Side-chain replacements in a minibinder against RmuC

How can a small protein grip a helical surface where nonpolar side chains lie among charged ones? That was the problem posed by this site on RmuC, a DNA anti-recombination protein from Rhizorhapis. Covering its leucines and valines means also accommodating nearby glutamates and arginines, which are costly to take out of water without a partner.

The target sequence, possibly one domain of the protein, was: MKRLIAKRERVVRARRVQHLLASVETARAQNEASALEDNARRVSSVRAELYITDQFTSGAQLASLRELAGRLEQAGRHLDGAIYDAHKRVEQRETELRLANRDKEIAERLKEKAARALAEQMEARLQSLPRHKRSALLGDV

The starting minibinder, 83 residues long, was: MSEERMDKLFDRIKTLLRDIIDNMVKIMKDGAEEEIESAPDANPEAIEEFKKQIHKLFKDFKNETFKAVEQFISKFKKKFDKS

Backbone model:
């Protein structure tokens, strides 16, 4: 019984570590998606500024600014794909986190069950002892 | 538009492009390393060698792409100034 409880405690610690690692990976995936979204907002902001800037001067300078805006739009389209992929990764990590939490909870319940079984076994042993021996064990309470 | 404002805008675009490249390369590198580590029969020594090769490949790619961004912005700035 004591070896079973020690084994269950080792499993609980392992599942707690796995759950913590899944939490860290979920946060990392969320941060990656947020960084890409921030970059997409920055692209939109710079494109908007290029429109304000096109108040200036020559048709050749305007054509150049339109070319640059087109290149930034193209970068934005690549970012949109990367953002979609990053959100799929967040979804995957969130699923893994839910499973790791479930596994941790199962391990904790199994450890609690083993601890209750030991407590019941110890009570049964005390009740089967001769009265003077049982008194000696409990008298130090 | 002042020349200072345009120079500042080109610097912001350069920095933005470098940040985009850095984020995308990091995501691709981490994905490739994760795929190699999940191989069920892989010898640990072979995994470490492949990770070193992956790290070098993406580092070299990132550096070459940063160079291309520098050259693009410089070339575009010259084209704009000649207009």
């Amino acid at each position: 019984m004591k070896r079973l409880i020690a084994k269950r405690e080792r499993v609980v610690r392992a599942r707690r570590v796995q759950h913590l690692l899944a939490s860290v990976e979920t946060a990392r995936a969320q941060n990656e998606a947020s960084a890409l979204e921030d970059n997409a907002r920055r692209v939109s902001s710079v494109r908007a500024e290029l429109y304000i800037t096109d108040q200036f001067t020559s048709g050749a300078q305007l054509a150049s600014l339109r070319e640059l805006a087109g290149r930034l739009e193209q970068a934005g389209r690549h970012l949109d794909g990367a953002i979609y992929d990053a959100h799929k990764r967040v979804e995957q990590r969130e699923t893994e986190l839910r499973l790791a939490n479930r596994d941790k909870e199962i391990a904790e319940r199994l450890k609690e069950k083993a601890a209750r079984a030991l407590a019941e076994q110890m009570e049964a042993r005390l009740q089967s002892l001769p009265r003077h021996k049982r008194s000696a064990l409990l008298g130090d309470v | 538009m002042s020349e200072e404002r345009m120079d500042k805008l080109f610097d912001r675009i350069k920095t933005l492009l470098r940040d985009i490249i850095d984020n995308m390369v990091k995501i691709m590198k981490d994905g490739a390393e994760e795929e190699i580590e999940s191989a069920p029969d892989a010898n640990p020594e072979a995994i470490e060698e492949f990770k070193k090769q992956i790290h070098k490949l993406f580092k070299d790619f990132k550096n070459e792409t940063f160079k291309a961004v520098e050259q693009f912005i410089s070339k575009f700035k010259k084209k704009f100034d000649k207009s």

All structures and outcomes here were predicted by computer, not measured in an experiment. The binder's first helix ran along the target from Thr53 to Glu32, while its second met the stretch from Ala60 to Arg71. A script chose the replacements, all in the binder. Each candidate was built on, and compared with, the current lead, initially the starting design.

With Leu16Asp + Asp30Asn, both in the first helix, computed binding went down sharply. Leu16 had rested against the target's Arg42 and Val43, and Asp30 had been close to the like charge of its Glu32. The candidate had no reliable docked position. A carboxylate beside a valine may have been costly, but the two effects could not be separated.

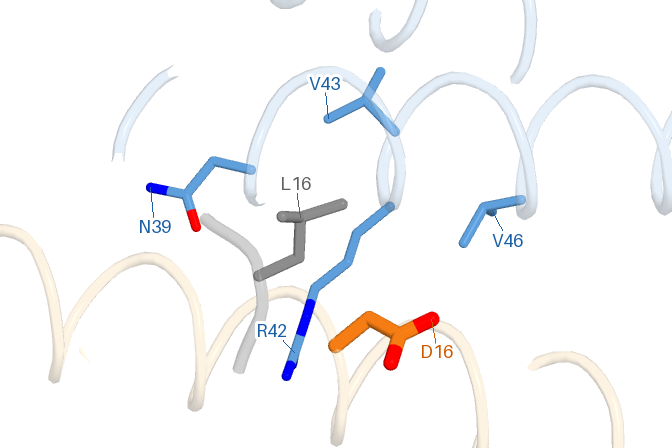
Leu16Asp near target Asn39, Arg42, Val43 and Val46, with the old side chain gray, the new one orange and target residues blue. Dashes in these pictures mark polar contacts in a single prediction; the text counts only contacts that most of the models share.

Leu9Ala + Glu34Leu sent computed binding far down, and the model could not place the binder with confidence. In the first helix, Leu9 had lain against target Glu49, and Glu34 had formed a salt bridge with target Arg93. Losing either the bulk or the charge could have mattered.

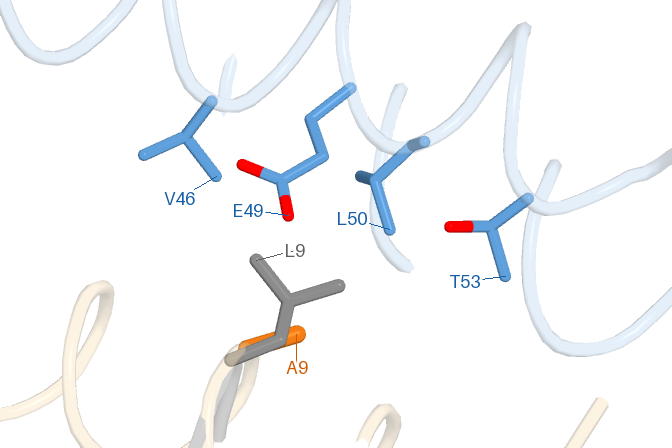
Leu9Ala laid onto the earlier pose, near target Val46, Glu49, Leu50 and Thr53.

For Leu9Arg alone, computed binding went down steeply, again without a dependable pose. Arginine might seem a natural partner for target Glu49, but the binder's Arg12 already paired with it. Leucine probably supplied nonpolar packing that a flexible, charged side chain could not match.

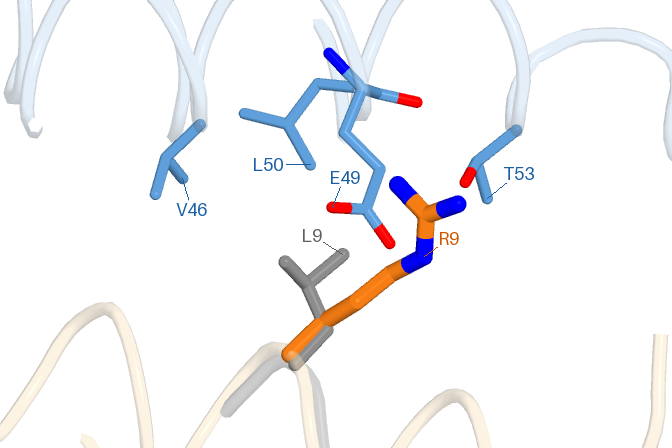
Leu9Arg on the earlier pose, with target Val46, Glu49, Leu50 and Thr53.

Met1Phe + Phe72Glu brought computed binding down. At the binder's N-terminus, methionine had touched target Thr53 and Phe56, whereas phenylalanine found no stable contact. In the second helix, Glu72 formed a salt bridge with target Arg71 but gave up the ring's packing against that residue and Leu68. The ion pair apparently did not repay the combined losses.

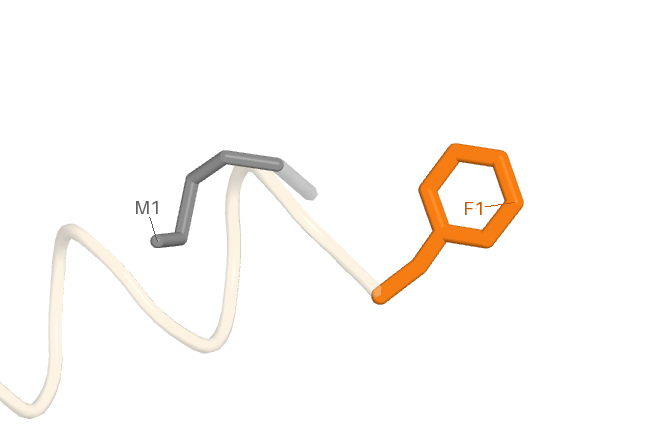
Met1Phe, with the old binder laid onto the new pose and no target residue close enough to draw.

Under Ile27Lys + Phe80Asn, computed binding went down a long way, and no trustworthy complex emerged. Ile27, in the first helix, had covered target Glu32 and Leu36, while Phe80, in the second, had covered Gln61 and Leu65. Each replacement put a polar group where a target leucine had enjoyed a nonpolar neighbor, so either may have been responsible.

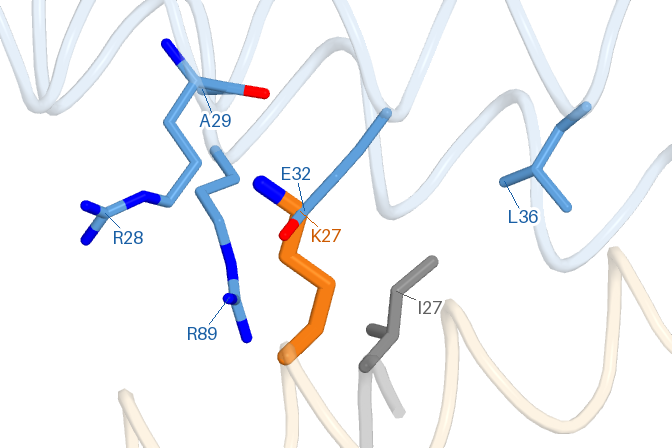
Ile27Lys laid onto the earlier pose, near target Arg28, Glu32, Leu36 and Arg89.

Ile27Val + Asp30Glu left computed binding about level, and the lead stayed. The shorter valine lost target Leu36 and only grazed Glu32 and Arg89. Glu30 formed a salt bridge with target Arg28, though it remained near Glu32, and the binder's Glu34 picked up Arg89. Added ion pairs may have offset thinner packing.

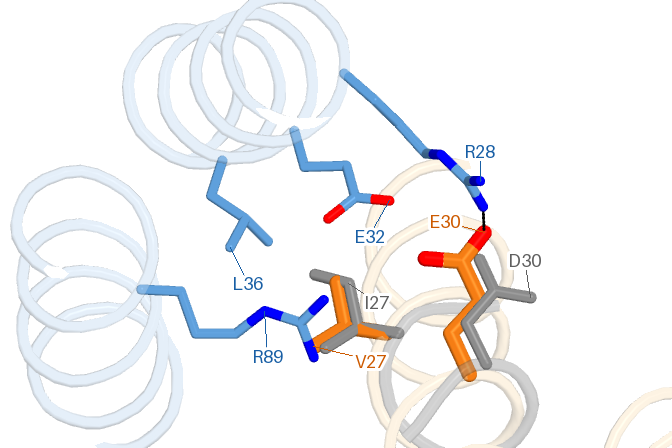
Ile27Val + Asp30Glu beside target Arg28, Glu32, Leu36 and Arg89.

Computed binding went down heavily with Leu9Asn + Glu34Thr, which could not be docked convincingly. Leucine's packing on target Glu49 and glutamate's bridge to Arg93 were removed together. Small, charged and now neutral polar substitutes had all accompanied large losses at binder position 9, suggesting a need for nonpolar bulk there. Position 34 was never tested alone.

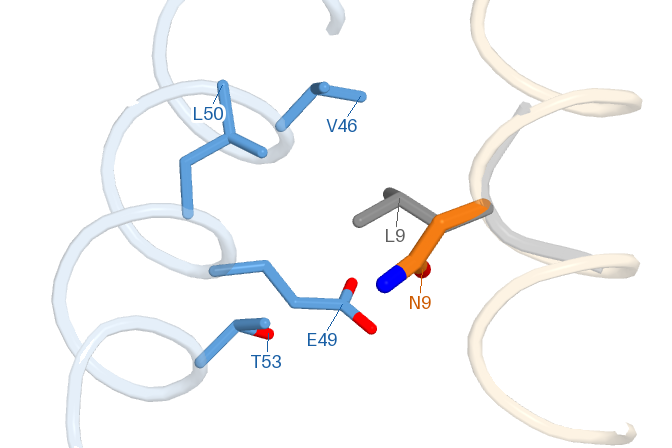
Leu9Asn on the earlier pose, among target Val46, Glu49, Leu50 and Thr53.

With Met24Asp, computed binding went up, and this candidate became the current lead. Methionine, in the middle of the first helix, had only brushed target Leu36, His78 and Ala82. Aspartate sat against His78 and hydrogen-bonded to it. A short carboxylate can accept a hydrogen bond from an imidazole NH, and that defined interaction probably outweighed a loosely placed nonpolar chain.

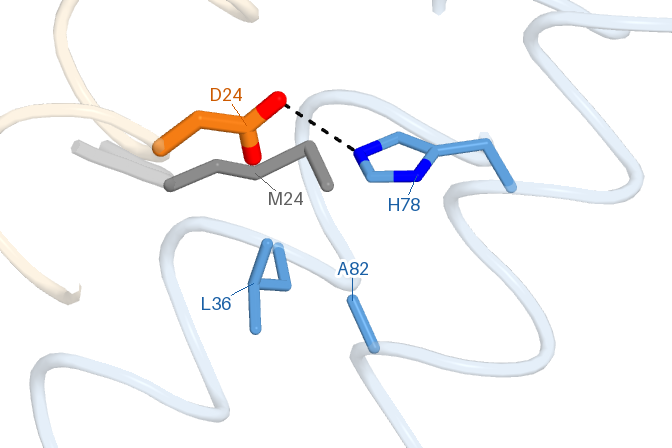
Met24Asp with target Leu36, His78 and Ala82.

Arg12Ala + Leu16Val, in the first helix, took computed binding far down. In this lead, Arg12 had only skimmed target Ser45, Val46 and Glu49, and alanine retained just a faint touch on Val46. Val16 still met target Arg42 and Val43 but missed Asn39, which leucine had reached. These small contact changes did not fully explain so large a drop, although valine's poorer fit to helices may have contributed.

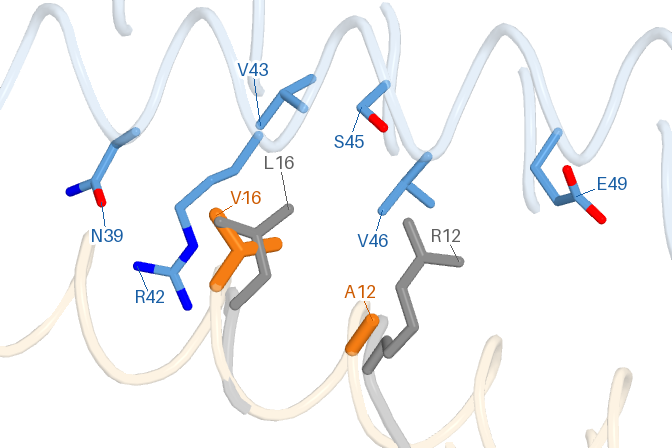
Arg12Ala + Leu16Val facing target Asn39, Arg42, Val43, Ser45, Val46 and Glu49.

After Ile13Leu, computed binding went down sharply. Isoleucine, in the first helix, had fitted among target Val46, Leu68 and Leu72, and leucine kept only the latter two. The binder's Phe10 and Phe72 also came away from Leu68, and Asp24 lost its packing on His78. Since these isomers differ only in branching, shape seemed to matter here, perhaps by setting how the whole binder was seated.

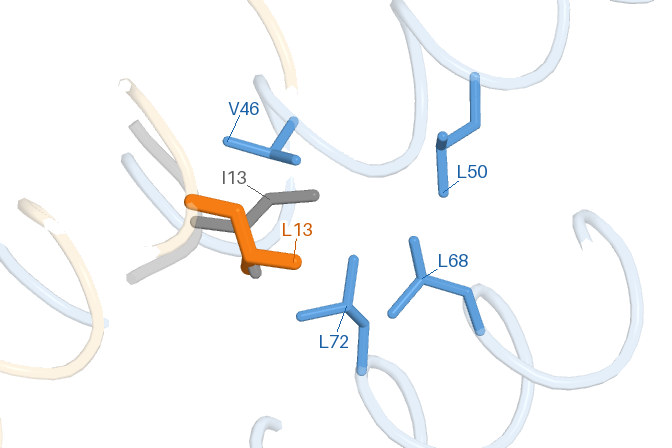
Ile13Leu among target Val46, Leu50, Leu68 and Leu72.

Ile13Tyr + Asp30Gln drove computed binding far down and left the binder's placement uncertain. A bulky phenol probably suited the aliphatic pocket of target Val46, Leu68 and Leu72 poorly, consistent with the sensitivity to shape seen with leucine. However, Gln30 also removed the charge that, in this lead, paired with target Arg28.

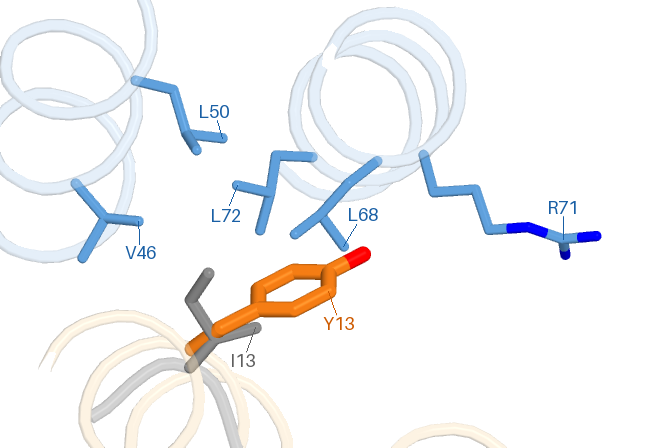
Ile13Tyr laid onto the earlier pose, near target Val46, Leu50, Leu68, Arg71 and Leu72.

Phe76Leu + Phe80Tyr, in the second helix, moved computed binding up, making a new lead. Phe76 had lain against target Ser64 and Leu68; leucine kept Leu68, added Glu67 and made a backbone hydrogen bond with Ser64. Tyr80 preserved phenylalanine's packing on target Gln61 and Leu65 and its backbone hydrogen bond with Gln61.

Nearby, the binder's Lys75 gained a salt bridge to target Glu67 and Lys79 settled against Ser64, while some first-helix contacts lapsed, including the bridge from Arg5 to target Glu49. The second helix may have seated more snugly, but neither replacement could be credited alone.

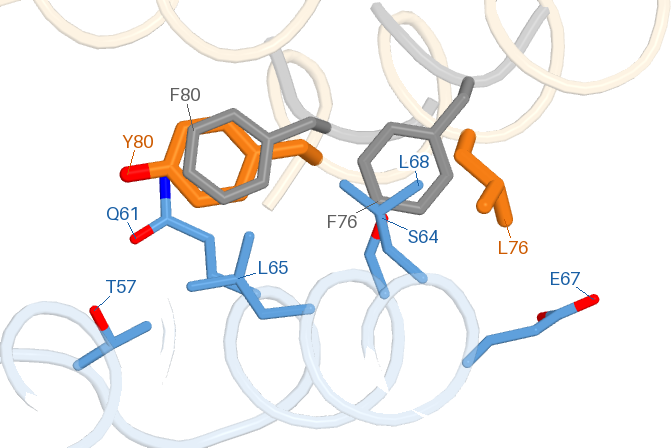
Phe76Leu + Phe80Tyr against target Gln61, Ser64, Leu65, Glu67 and Leu68.

Asp30Asn by itself left computed binding essentially unchanged and was not kept. Aspartate had no persistent partner in this lead, and asparagine merely grazed target Glu32. Elsewhere, the binder's Lys75 lost its bridge to Glu67, and Glu34 approached the like charge of target Glu25. Removing the charge offered no evident net benefit.

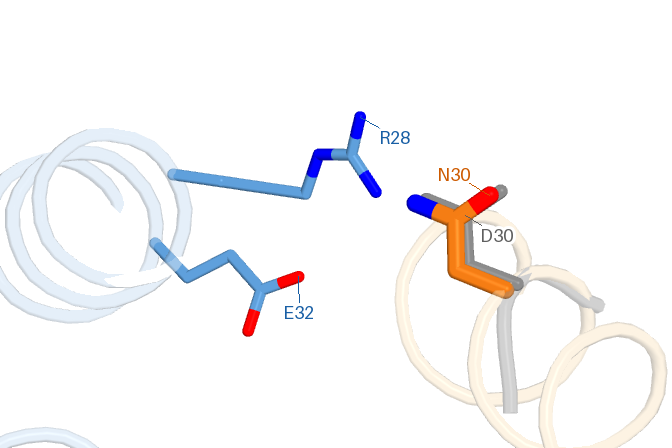
Asp30Asn near target Arg28 and Glu32.

Computed binding went down with Lys75Ile. This second-helix lysine had formed a salt bridge with target Glu67, while isoleucine made no lasting contact, and the binder's Lys79 lost its own bridge to that glutamate. Positive charge appeared useful here, although the preceding candidate had lost the Lys75 bridge without a clear cost.

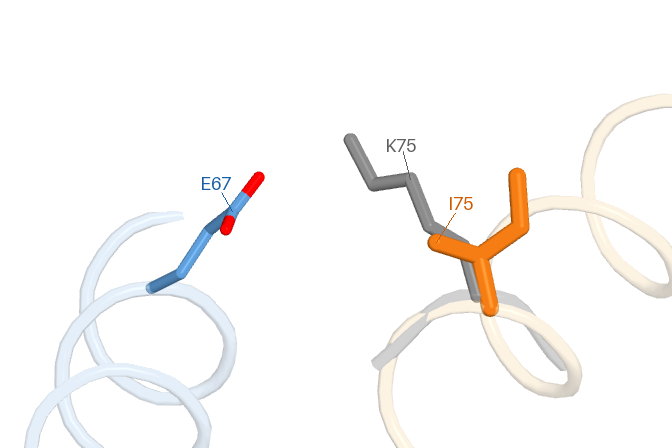
Lys75Ile beside target Glu67.

When Asn23Thr + Asp30Asn was tried, computed binding went up, and both replacements entered the lead. In the first helix, Asn23 had made only glancing contact with target Ala35, Leu36 and Asn39. Threonine packed against Leu36 and hydrogen-bonded to Asn39, a mixed environment suited to its methyl and hydroxyl groups. Asn30 now hydrogen-bonded to target Glu32, where aspartate had lacked a partner. Because Asp30Asn alone had been neutral, Thr23 probably made the difference, possibly in cooperation with it.

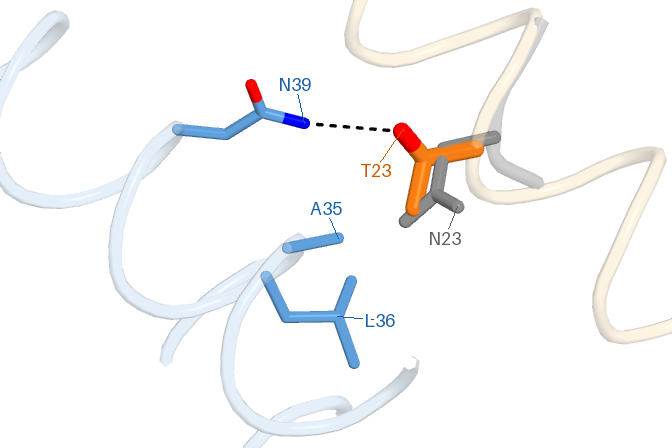
Asn23Thr with target Ala35, Leu36 and Asn39.

Asn43Gly + Ala46Gln held computed binding about steady and was not adopted. These binder positions, in the connecting loop and second helix, had no regular target contact before or after. The binder's Leu16 picked up target Val46 without apparent benefit.

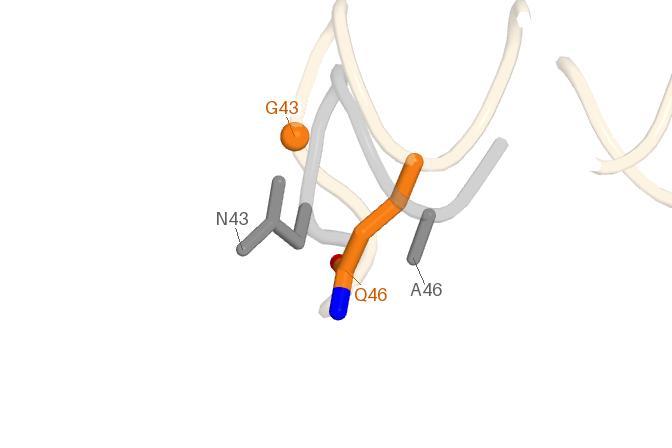
Asn43Gly + Ala46Gln, with no target residue close enough to draw.

With Val69Thr, computed binding hardly moved, so valine stayed. Neither of these similarly shaped side chains engaged the target from this second-helix position. The binder's Phe10 gained target Leu65 as Lys79 left Ser64, shifts that may have been minor or offsetting.

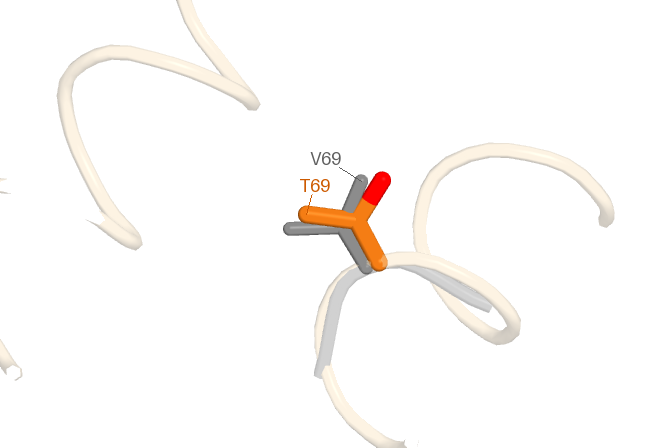
Val69Thr, with no target residue near enough to be shown.

Arg12Lys + Lys79Met also left computed binding roughly where it was, and the lead stood. Lys12 preserved the salt bridge to target Glu49 and added packing on Val46. Met79 gave up the bridge to target Glu67 but kept Ser64 and reached Ala63, while the binder's Tyr80 lost its backbone hydrogen bond with Gln61. Extra packing may have balanced the lost polar interactions.

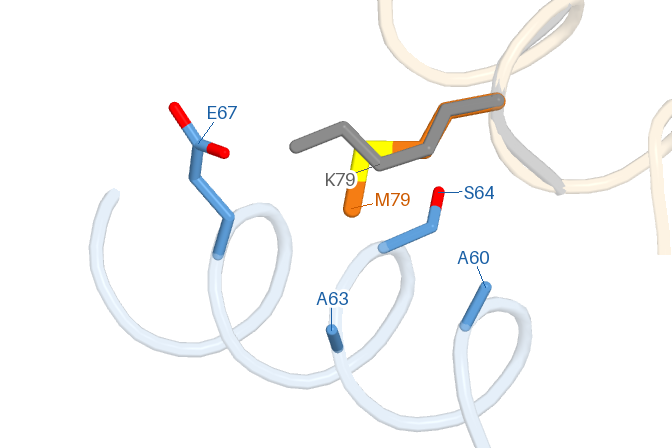
Lys79Met near target Ala60, Ala63, Ser64 and Glu67.

Asp19His + Tyr80Phe pushed computed binding down. Asp19, in the first helix, had rested against target Arg42 in a salt bridge, whereas histidine only brushed Arg42 and Asn39. Phe80 kept tyrosine's contacts and added target Ser64, but the binder's Leu76 and Lys79 lost their interactions with that serine. The missing ion pair was a plausible cause, though the replacements were not separated.

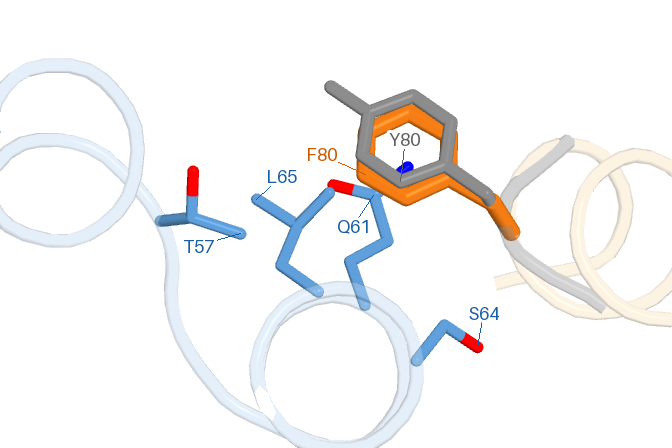
Tyr80Phe with target Thr57, Gln61, Ser64 and Leu65.

The best design overall carried Asn23Thr + Met24Asp + Asp30Asn + Phe76Leu + Phe80Tyr. Its computed binding was far above that of the start, and its interface was predicted with confidence.

Its sequence was: MSEERMDKLFDRIKTLLRDIIDTDVKIMKNGAEEEIESAPDANPEAIEEFKKQIHKLFKDFKNETFKAVEQFISKLKKKYDKS

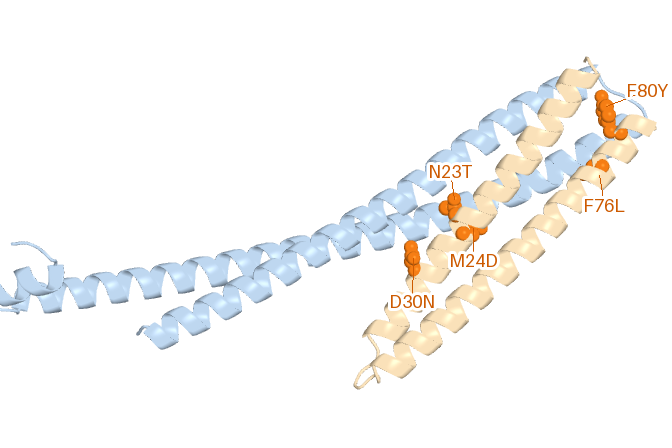
The whole final complex, with the target pale blue, the binder pale orange and side chains that differ from the start as orange spheres.

Against this target, the predictions favored a well-fitted nonpolar core with matched polar groups around it. The clearest preferences in the binder were leucine at 9, against target Glu49, and isoleucine at 13, among Val46, Leu68 and Leu72. Leu16, Ile20, Ile27 and Phe72 extended that packing, though none was tested alone. Near the binder's C-terminus, leucine at 76 together with tyrosine at 80 suited the target stretch from Gln61 to Leu68.

The favored polar side chains in the binder each had a specific target partner: aspartate at 24 for His78, threonine at 23 for Leu36 and Asn39, and, alongside it, asparagine at 30 for Glu32. The predictions also supported lysine at 75 for Glu67 and, less directly, a positive residue at 12 for Glu49 and aspartate at 19 for Arg42. They disfavored reshaping position 13, shrinking or charging position 9, and putting polar groups in place of core packing merely because an opposite charge lay nearby.